The target is a thioredoxin domain-containing protein from Betaproteobacteria, and the sequence used here may be just one domain of it. The site combines the region around its cysteine-proline-proline-cysteine motif with a nearby loop and strand. The binder is an 88-residue miniprotein.

Target sequence: MTAGGLKLFLLLALAAEPGFAVDRPSTAKTPLDFELSNGQQFVKLSSLPSMPTVVNFWRADCPPCVREMPELAALARNGKARVITVALQRPSETAAAPAEIQAALQPPLLSLHGPGDPRGLLARFGNRAGALPHTVILDTGRRACTQRTGEINRHWLAASLASCDQP

Starting binder: QMMMMMMRIIRRKIDQVLDIIEENDDDDGEYNFYFLYGGRNIFVKARVTGRKITFFVVVDYDDEDYYFYYYYDKSKGEFVFIRPIRRR

Predicted starting complex, target first:
Amino acid sequence: MTAGGLKLFLLLALAAEPGFAVDRPSTAKTPLDFELSNGQQFVKLSSLPSMPTVVNFWRADCPPCVREMPELAALARNGKARVITVALQRPSETAAAPAEIQAALQPPLLSLHGPGDPRGLLARFGNRAGALPHTVILDTGRRACTQRTGEINRHWLAASLASCDQP
Amino acid sequence: QMMMMMMRIIRRKIDQVLDIIEENDDDDGEYNFYFLYGGRNIFVKARVTGRKITFFVVVDYDDEDYYFYYYYDKSKGEFVFIRPIRRR
């Protein structure tokens, strides 16, 4: 492979094709990544086994965020997708959450903490407004299939995961 | 003044929530959003009824709650400001 797999010259974007309705580069979404703490070590998303993944951004003082947590925990337990929650707060604030929320955050759900200024992370995950809650469904290649800013439920999760498997 | 600045911030958040609701193509119902902005907790409840959306906003700042109530008519593309009120 003389190009070294770094075909980013494709980003030279061979772009000189006027008159094409070209969806090719923009529809091949870039895999998303982060490296965030679970309280003991940093977890890099791209280092986890490949599987459909739900990434949820939340805070303990966000009532709609708290209301949806049981459904996320239930999804994590059934094993159909990896569920990652990213708390946009200090670990001490997560530890102060009600006992039922702390129970929901236990394995197999992967509970991580985001940066002090989450704006860049949220924007990369499709949330420029910064409103919570925000949930992104990733395919096995870590590409965003669907997302929702606002409260989710079991139906939305199931439908979104199902459609993420479809071409 | 502070009230004027706060009203500008709230209007911006309302516009952002309106965009979110339109992008989600949400049915009639009640939708709740949270923002942390400049040390303020801003809660937005949007009630969608047909072409009308009412926004109830609570800003928790410096141990005081401030309330704002807005009405939006999709058919007119227009906000009607109801009023801010201060709660104890």

All structures here are computed, and each effect on binding is inferred from the modelled interface, not measured.

At the start, the binder's first strand runs along the site. Its Y34 pairs backbone to backbone with the target's L132, lies against R59, D61, C62 and L132, and hydrogen-bonds to R59 and D61. On the same strand, N32 touches the target's P64, F33 touches G150, and F35 covers G130 and A131. From the binder's first helix, Q16 meets the target's A129, I20 meets T149, and N24 hydrogen-bonds to the T149 backbone. Binder loop residue D26 forms a salt bridge with the target's R148, and F43, on the second strand, rests on P63. Each mutant is compared with the current lead, initially this design.

F33D + L36E is predicted to be very harmful. The binder's F33 lay against the target's G150 and L36 only grazed R59, but the mutant cannot be placed with confidence. Putting a carboxylate where a ring covered a glycine is plausibly costly, since charges resist losing their water, though either change could be responsible.

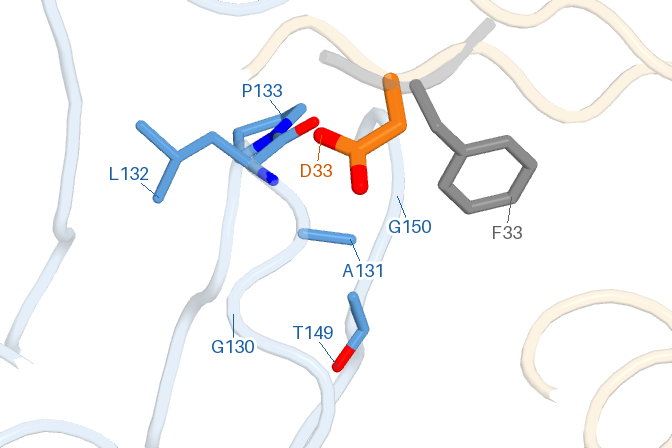
F33D near the target's G130 to P133, T149 and G150, with the mutant laid onto the earlier pose; old side chains are gray, new ones orange and target residues blue. In every panel, a dashed line is a polar contact in that particular model; the text follows the consensus of the predictions, so the two can differ.

With Y34M + L36I + R51K, predicted binding is improved. M34 gives up the tyrosine's side-chain hydrogen bonds and its packing on the target's L132, but keeps the backbone pairing and still lies against R59, D61 and C62. I36 now packs properly against the target's R59, while binder loop position 51 makes no lasting contact before or after. Elsewhere, the binder's F35 reaches A129 and its N41 hydrogen-bonds to D61. Flexible methionine may let the strand settle better, but the credit cannot be divided. This mutant becomes the current lead.

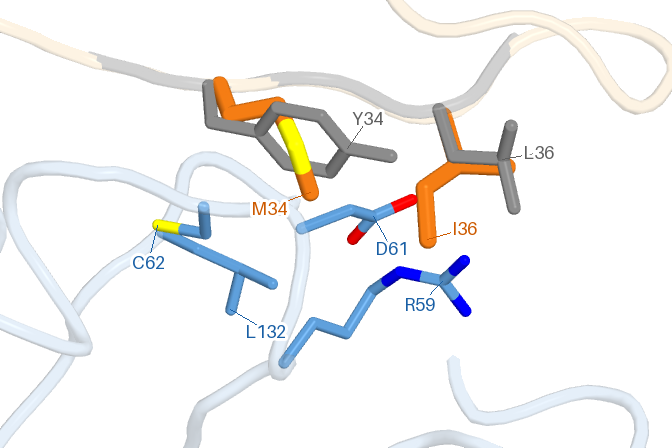
Y34M + L36I beside the target's R59, D61, C62 and L132.

F33Y + I36A leaves predicted binding essentially unchanged. In the current lead, F33 touches the target's A131, T149 and G150; the tyrosine keeps A131 and G150, and the short A36 loses R59. The lost packing may matter little, or the two changes may offset each other. Neither is kept.

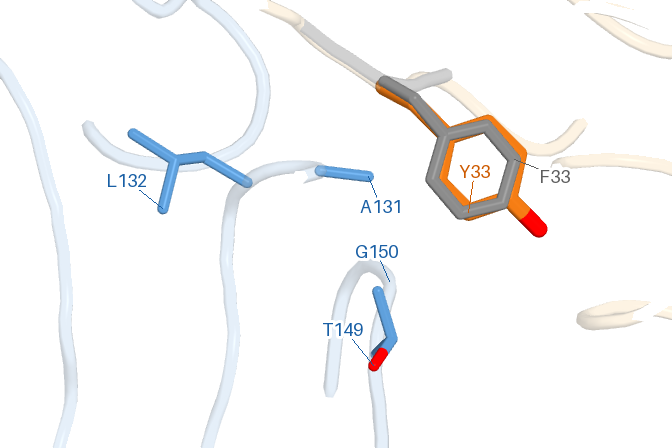
F33Y with the target's A131, L132, T149 and G150.

N24Q + F33Y is predicted to be helpful. Glutamine, one methylene longer than asparagine, preserves the helix's hydrogen bond to the target's T149 backbone and adds packing against R148. Y33 covers the same target residues as the phenylalanine did. The new contact makes Q24 a likely contributor, although it is never tested alone. Both changes enter the current lead.

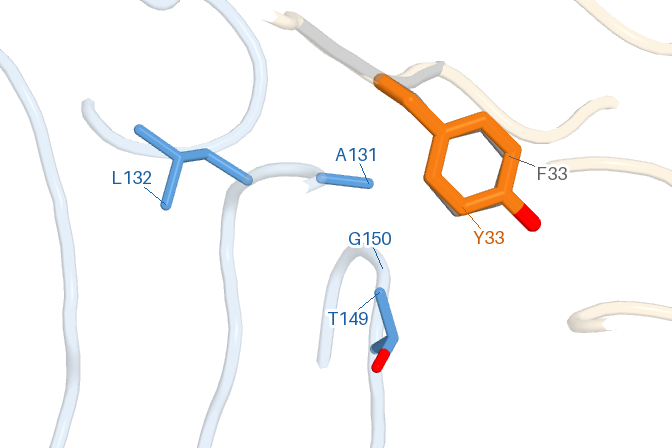
F33Y among the target's A131, L132, T149 and G150.

Predicted binding is sharply reduced by Q24E + M34K. No reliable arrangement of the complex emerges, so only the old contacts can guide us. Both changes put a charge where a neutral side chain packed against the target: Q24 on R148, and M34 on R59, D61 and C62. Lysine might seem a match for the target's D61, but it would also sit near the positive R59.

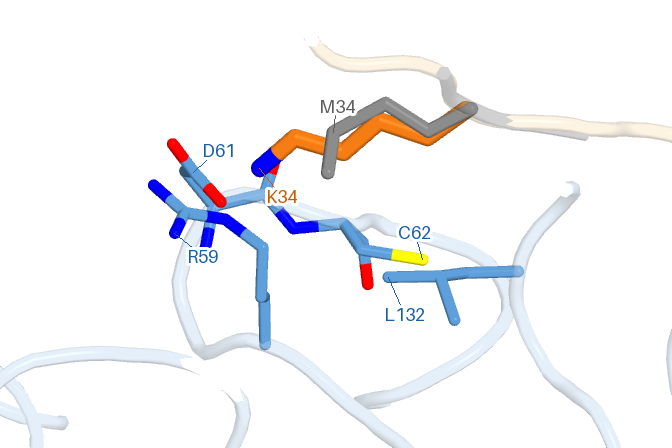
M34K by the target's R59, D61, C62 and L132, with the mutant laid onto the earlier pose.

Q24M + M34F + F35L is predicted to do serious harm, and the binder's placement becomes uncertain. Methionine lacks the amide with which Q24 can hydrogen-bond to the target's T149, and leucine replaces the ring that spread over A129, G130 and A131. The swap at binder position 34, beside the target's C62, is confounded with both.

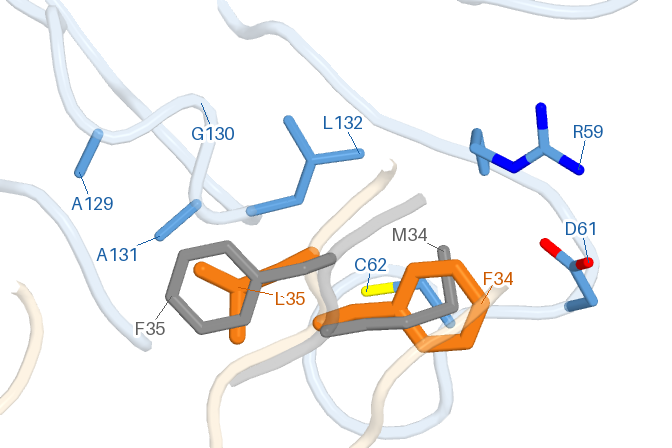
M34F + F35L with the target's R59, D61, C62, A129 to A131 and L132.

For I20T + M34A + I36Y, predicted binding is greatly reduced, and the model offers no dependable pose. Threonine is smaller and more polar than the isoleucine that touched the target's T149, alanine removes most of the side chain that met R59, D61 and C62, and tyrosine adds bulk near R59. Lost packing and crowding are both possible causes.

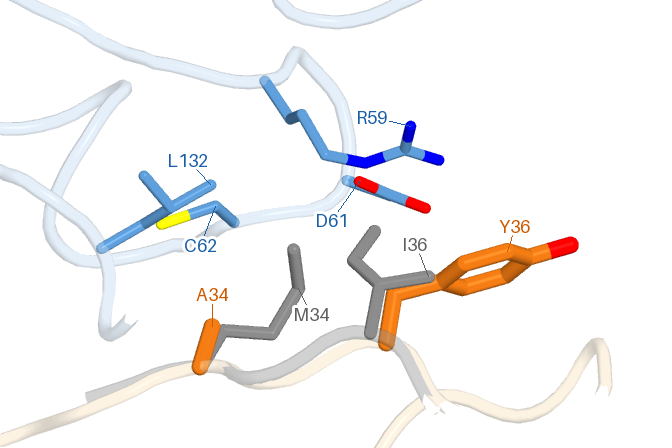
M34A + I36Y near the target's R59, D61, C62 and L132, with the mutant laid onto the earlier pose.

D26P + F35I + I36T is predicted to be strongly harmful. Proline abolishes the binder loop's salt bridge to the target's R148. I35 touches A131 but no longer A129 or G130, and T36 merely brushes R59. The binder also shifts, and its F43 leaves the target's P63. A flat ring probably suits the alanine-glycine-alanine loop better than a branched side chain does, but these losses cannot be weighed separately.

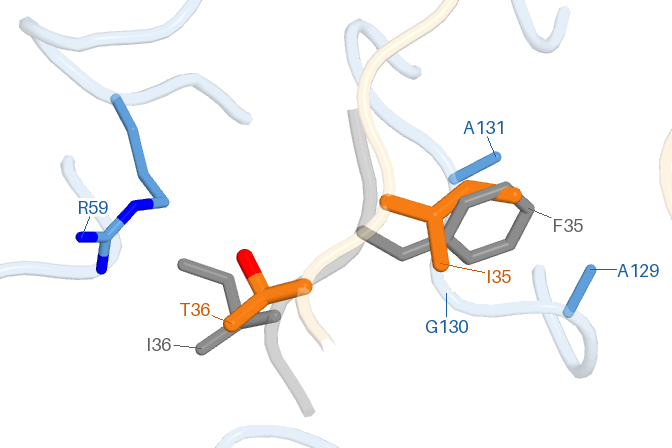
F35I + I36T beside the target's R59, A129, G130 and A131.

I10V + N41K improves predicted binding. On the binder's second strand, the N41 hydrogen bond to the target's D61 gives way to a lysine that packs against D61 and forms a salt bridge with it. K41 also approaches the target's R59, a like charge, but the pairing seems to outweigh any repulsion. Helix position 10 has no persistent target contact with either residue, making K41 the likelier cause. The current lead takes both changes.

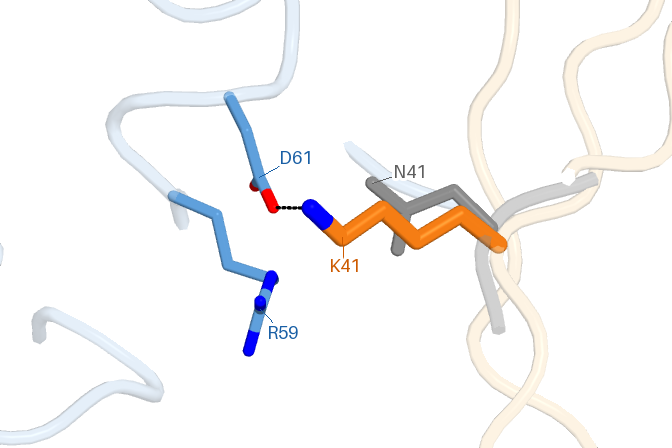
N41K with the target's R59 and D61.

With Q16E + Q24Y + Y31L, predicted binding is much reduced. Y24 keeps the hydrogen bond to the target's T149 backbone and spreads across Q147, R148 and T149. However, E16 nearly loses A129, and the binder's Y33 slips off T149. Strand position 31 only skims the target's R148 either way. Broader contact at one position need not make a better interface when others loosen.

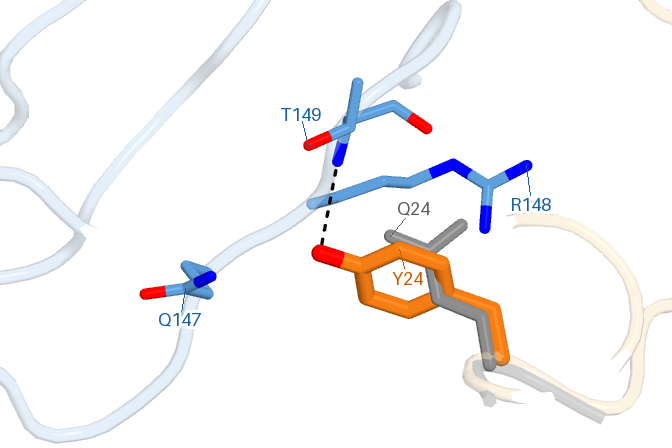
Q24Y beside the target's Q147, R148 and T149.

M3V + F43Y is predicted to be harmless, with no clear gain. Y43 stays on the target's P63 and adds a hydrogen bond to the D61 backbone, while helix position 3 remains out of steady contact. The new bond may only repay the cost of taking the hydroxyl out of water. The current lead stands.

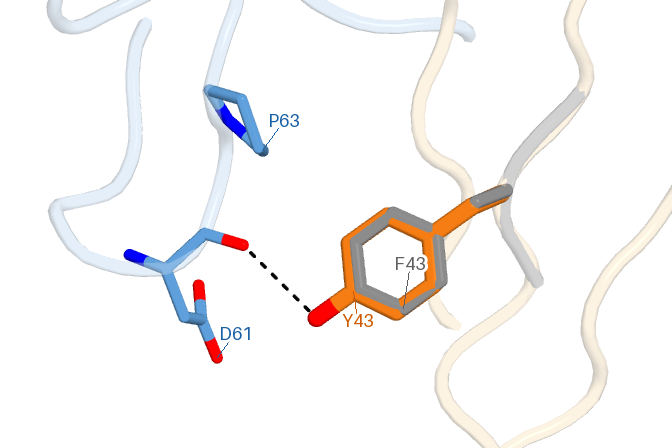
F43Y with the target's D61 and P63.

Predicted binding is about the same with N32Q + M34F. The longer Q32 still touches the target's P64 and gains a hydrogen bond to R67. F34 reproduces the methionine's contacts, including the backbone pairing with L132, but the binder's F43 loses P63. So phenylalanine can fit at 34, which suggests that Q24M + M34F + F35L suffered from its other changes or from the combination. Neither change is adopted.

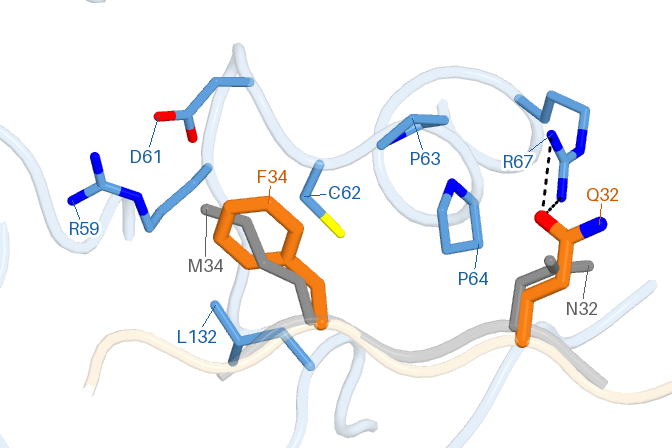
M34F + N32Q with the target's R59, D61, C62, P63, P64, R67 and L132.

D27N + F43Y + R83K also leaves predicted binding effectively unchanged. Binder positions 27, in a loop, and 83, on the fifth strand, have no lasting hold on the target. Y43 again rests on P63 and bonds to the D61 backbone, reinforcing the view that its hydroxyl is tolerated but adds little. These changes are set aside.

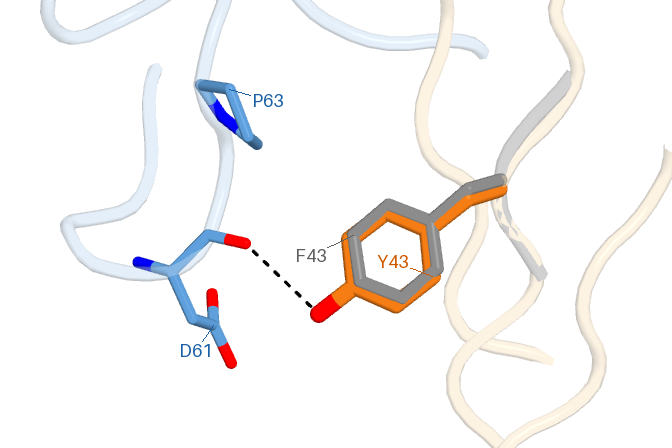
F43Y next to the target's D61 and P63.

Q16F + M34K is predicted to be severely harmful. The binder has no well-defined position, leaving it unknown whether a ring could replace Q16 against the target's A129. Both mutants carrying K34 behave this way, which points to a poor fit for lysine by R59 and C62, though each has a second change.

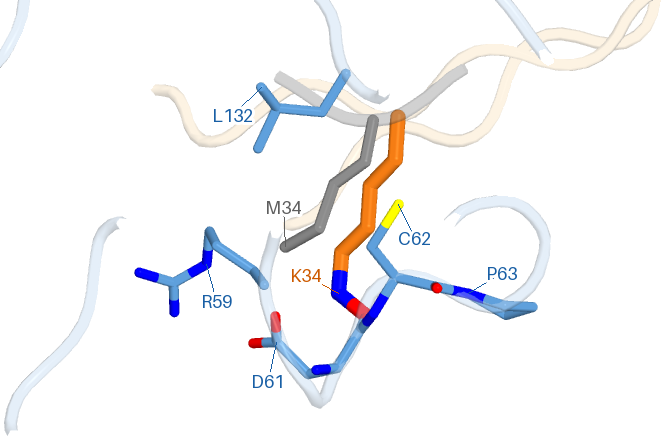
M34K with the target's R59, D61, C62, P63 and L132.

Q24E + M34L reduces predicted binding substantially. E24 retains the glutamine's contacts with the target's R148 and T149, but forms no salt bridge. L34 keeps R59, C62 and the L132 backbone pairing while losing D61, perhaps because leucine has less reach. These modest differences do not explain so large a drop, although E24 has now appeared in two poor mutants.

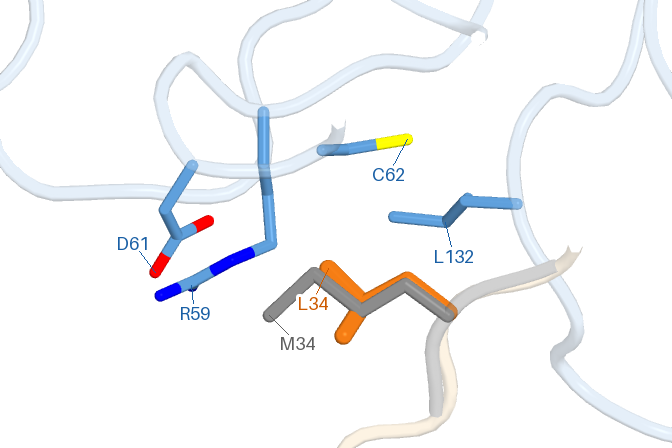
M34L with the target's R59, D61, C62 and L132, with the old binder laid onto the new pose.

Q24K + Y33H is predicted to be very harmful, and yields no trustworthy pose. Lysine would bring a positive charge next to the target's R148, while histidine offers a smaller, more polar ring to A131, T149 and G150. Either could unsettle this side of the interface.

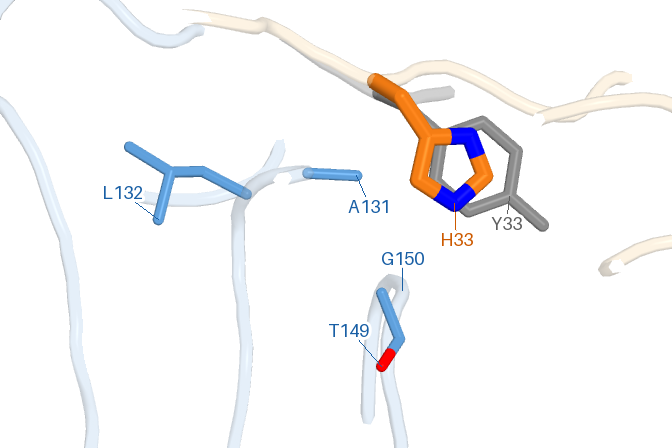
Y33H near the target's A131, L132, T149 and G150.

The best design overall is therefore the lead that emerged from I10V + N41K. It carries I10V + N24Q + F33Y + Y34M + L36I + N41K + R51K, its interface is modelled with confidence, and its predicted binding is greatly improved over the start.

Final binder: QMMMMMMRIVRRKIDQVLDIIEEQDDDDGEYNYMFIYGGRKIFVKARVTGKKITFFVVVDYDDEDYYFYYYYDKSKGEFVFIRPIRRR

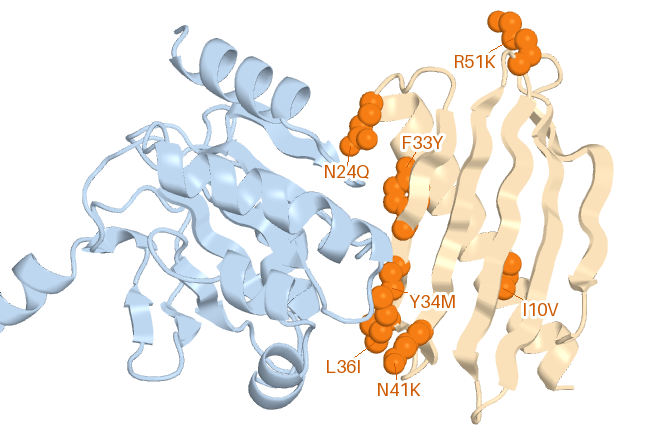
The whole final complex, with the target pale blue, the binder pale orange and side chains that differ from the start as orange spheres.

For this target, the predictions favor a binder strand that pairs with the L132 backbone and presents largely nonpolar side chains. Methionine at binder position 34 suits the target's R59, D61 and C62, and phenylalanine can also fit. Tyrosine or phenylalanine at 33 and phenylalanine at 35 cover the target's small residues A129 to A131 and G150, while isoleucine at 36 leans on R59.

Around that strand, the favored design has glutamine at 24 for the target's R148 and T149 backbone, aspartate at 26 for R148, and lysine at 41 for D61. An asparagine or glutamine at 32 and an aromatic ring at 43 meet the target's P64 and P63, and the binder's Q16 and I20 touch A129 and T149. The predictions argue against charges at binder positions 24, 33 and 34, shrinking 34, and giving up the ring at 35 or the salt bridge at 26. Because every mutant combines changes, these warnings apply most firmly to the combinations tried.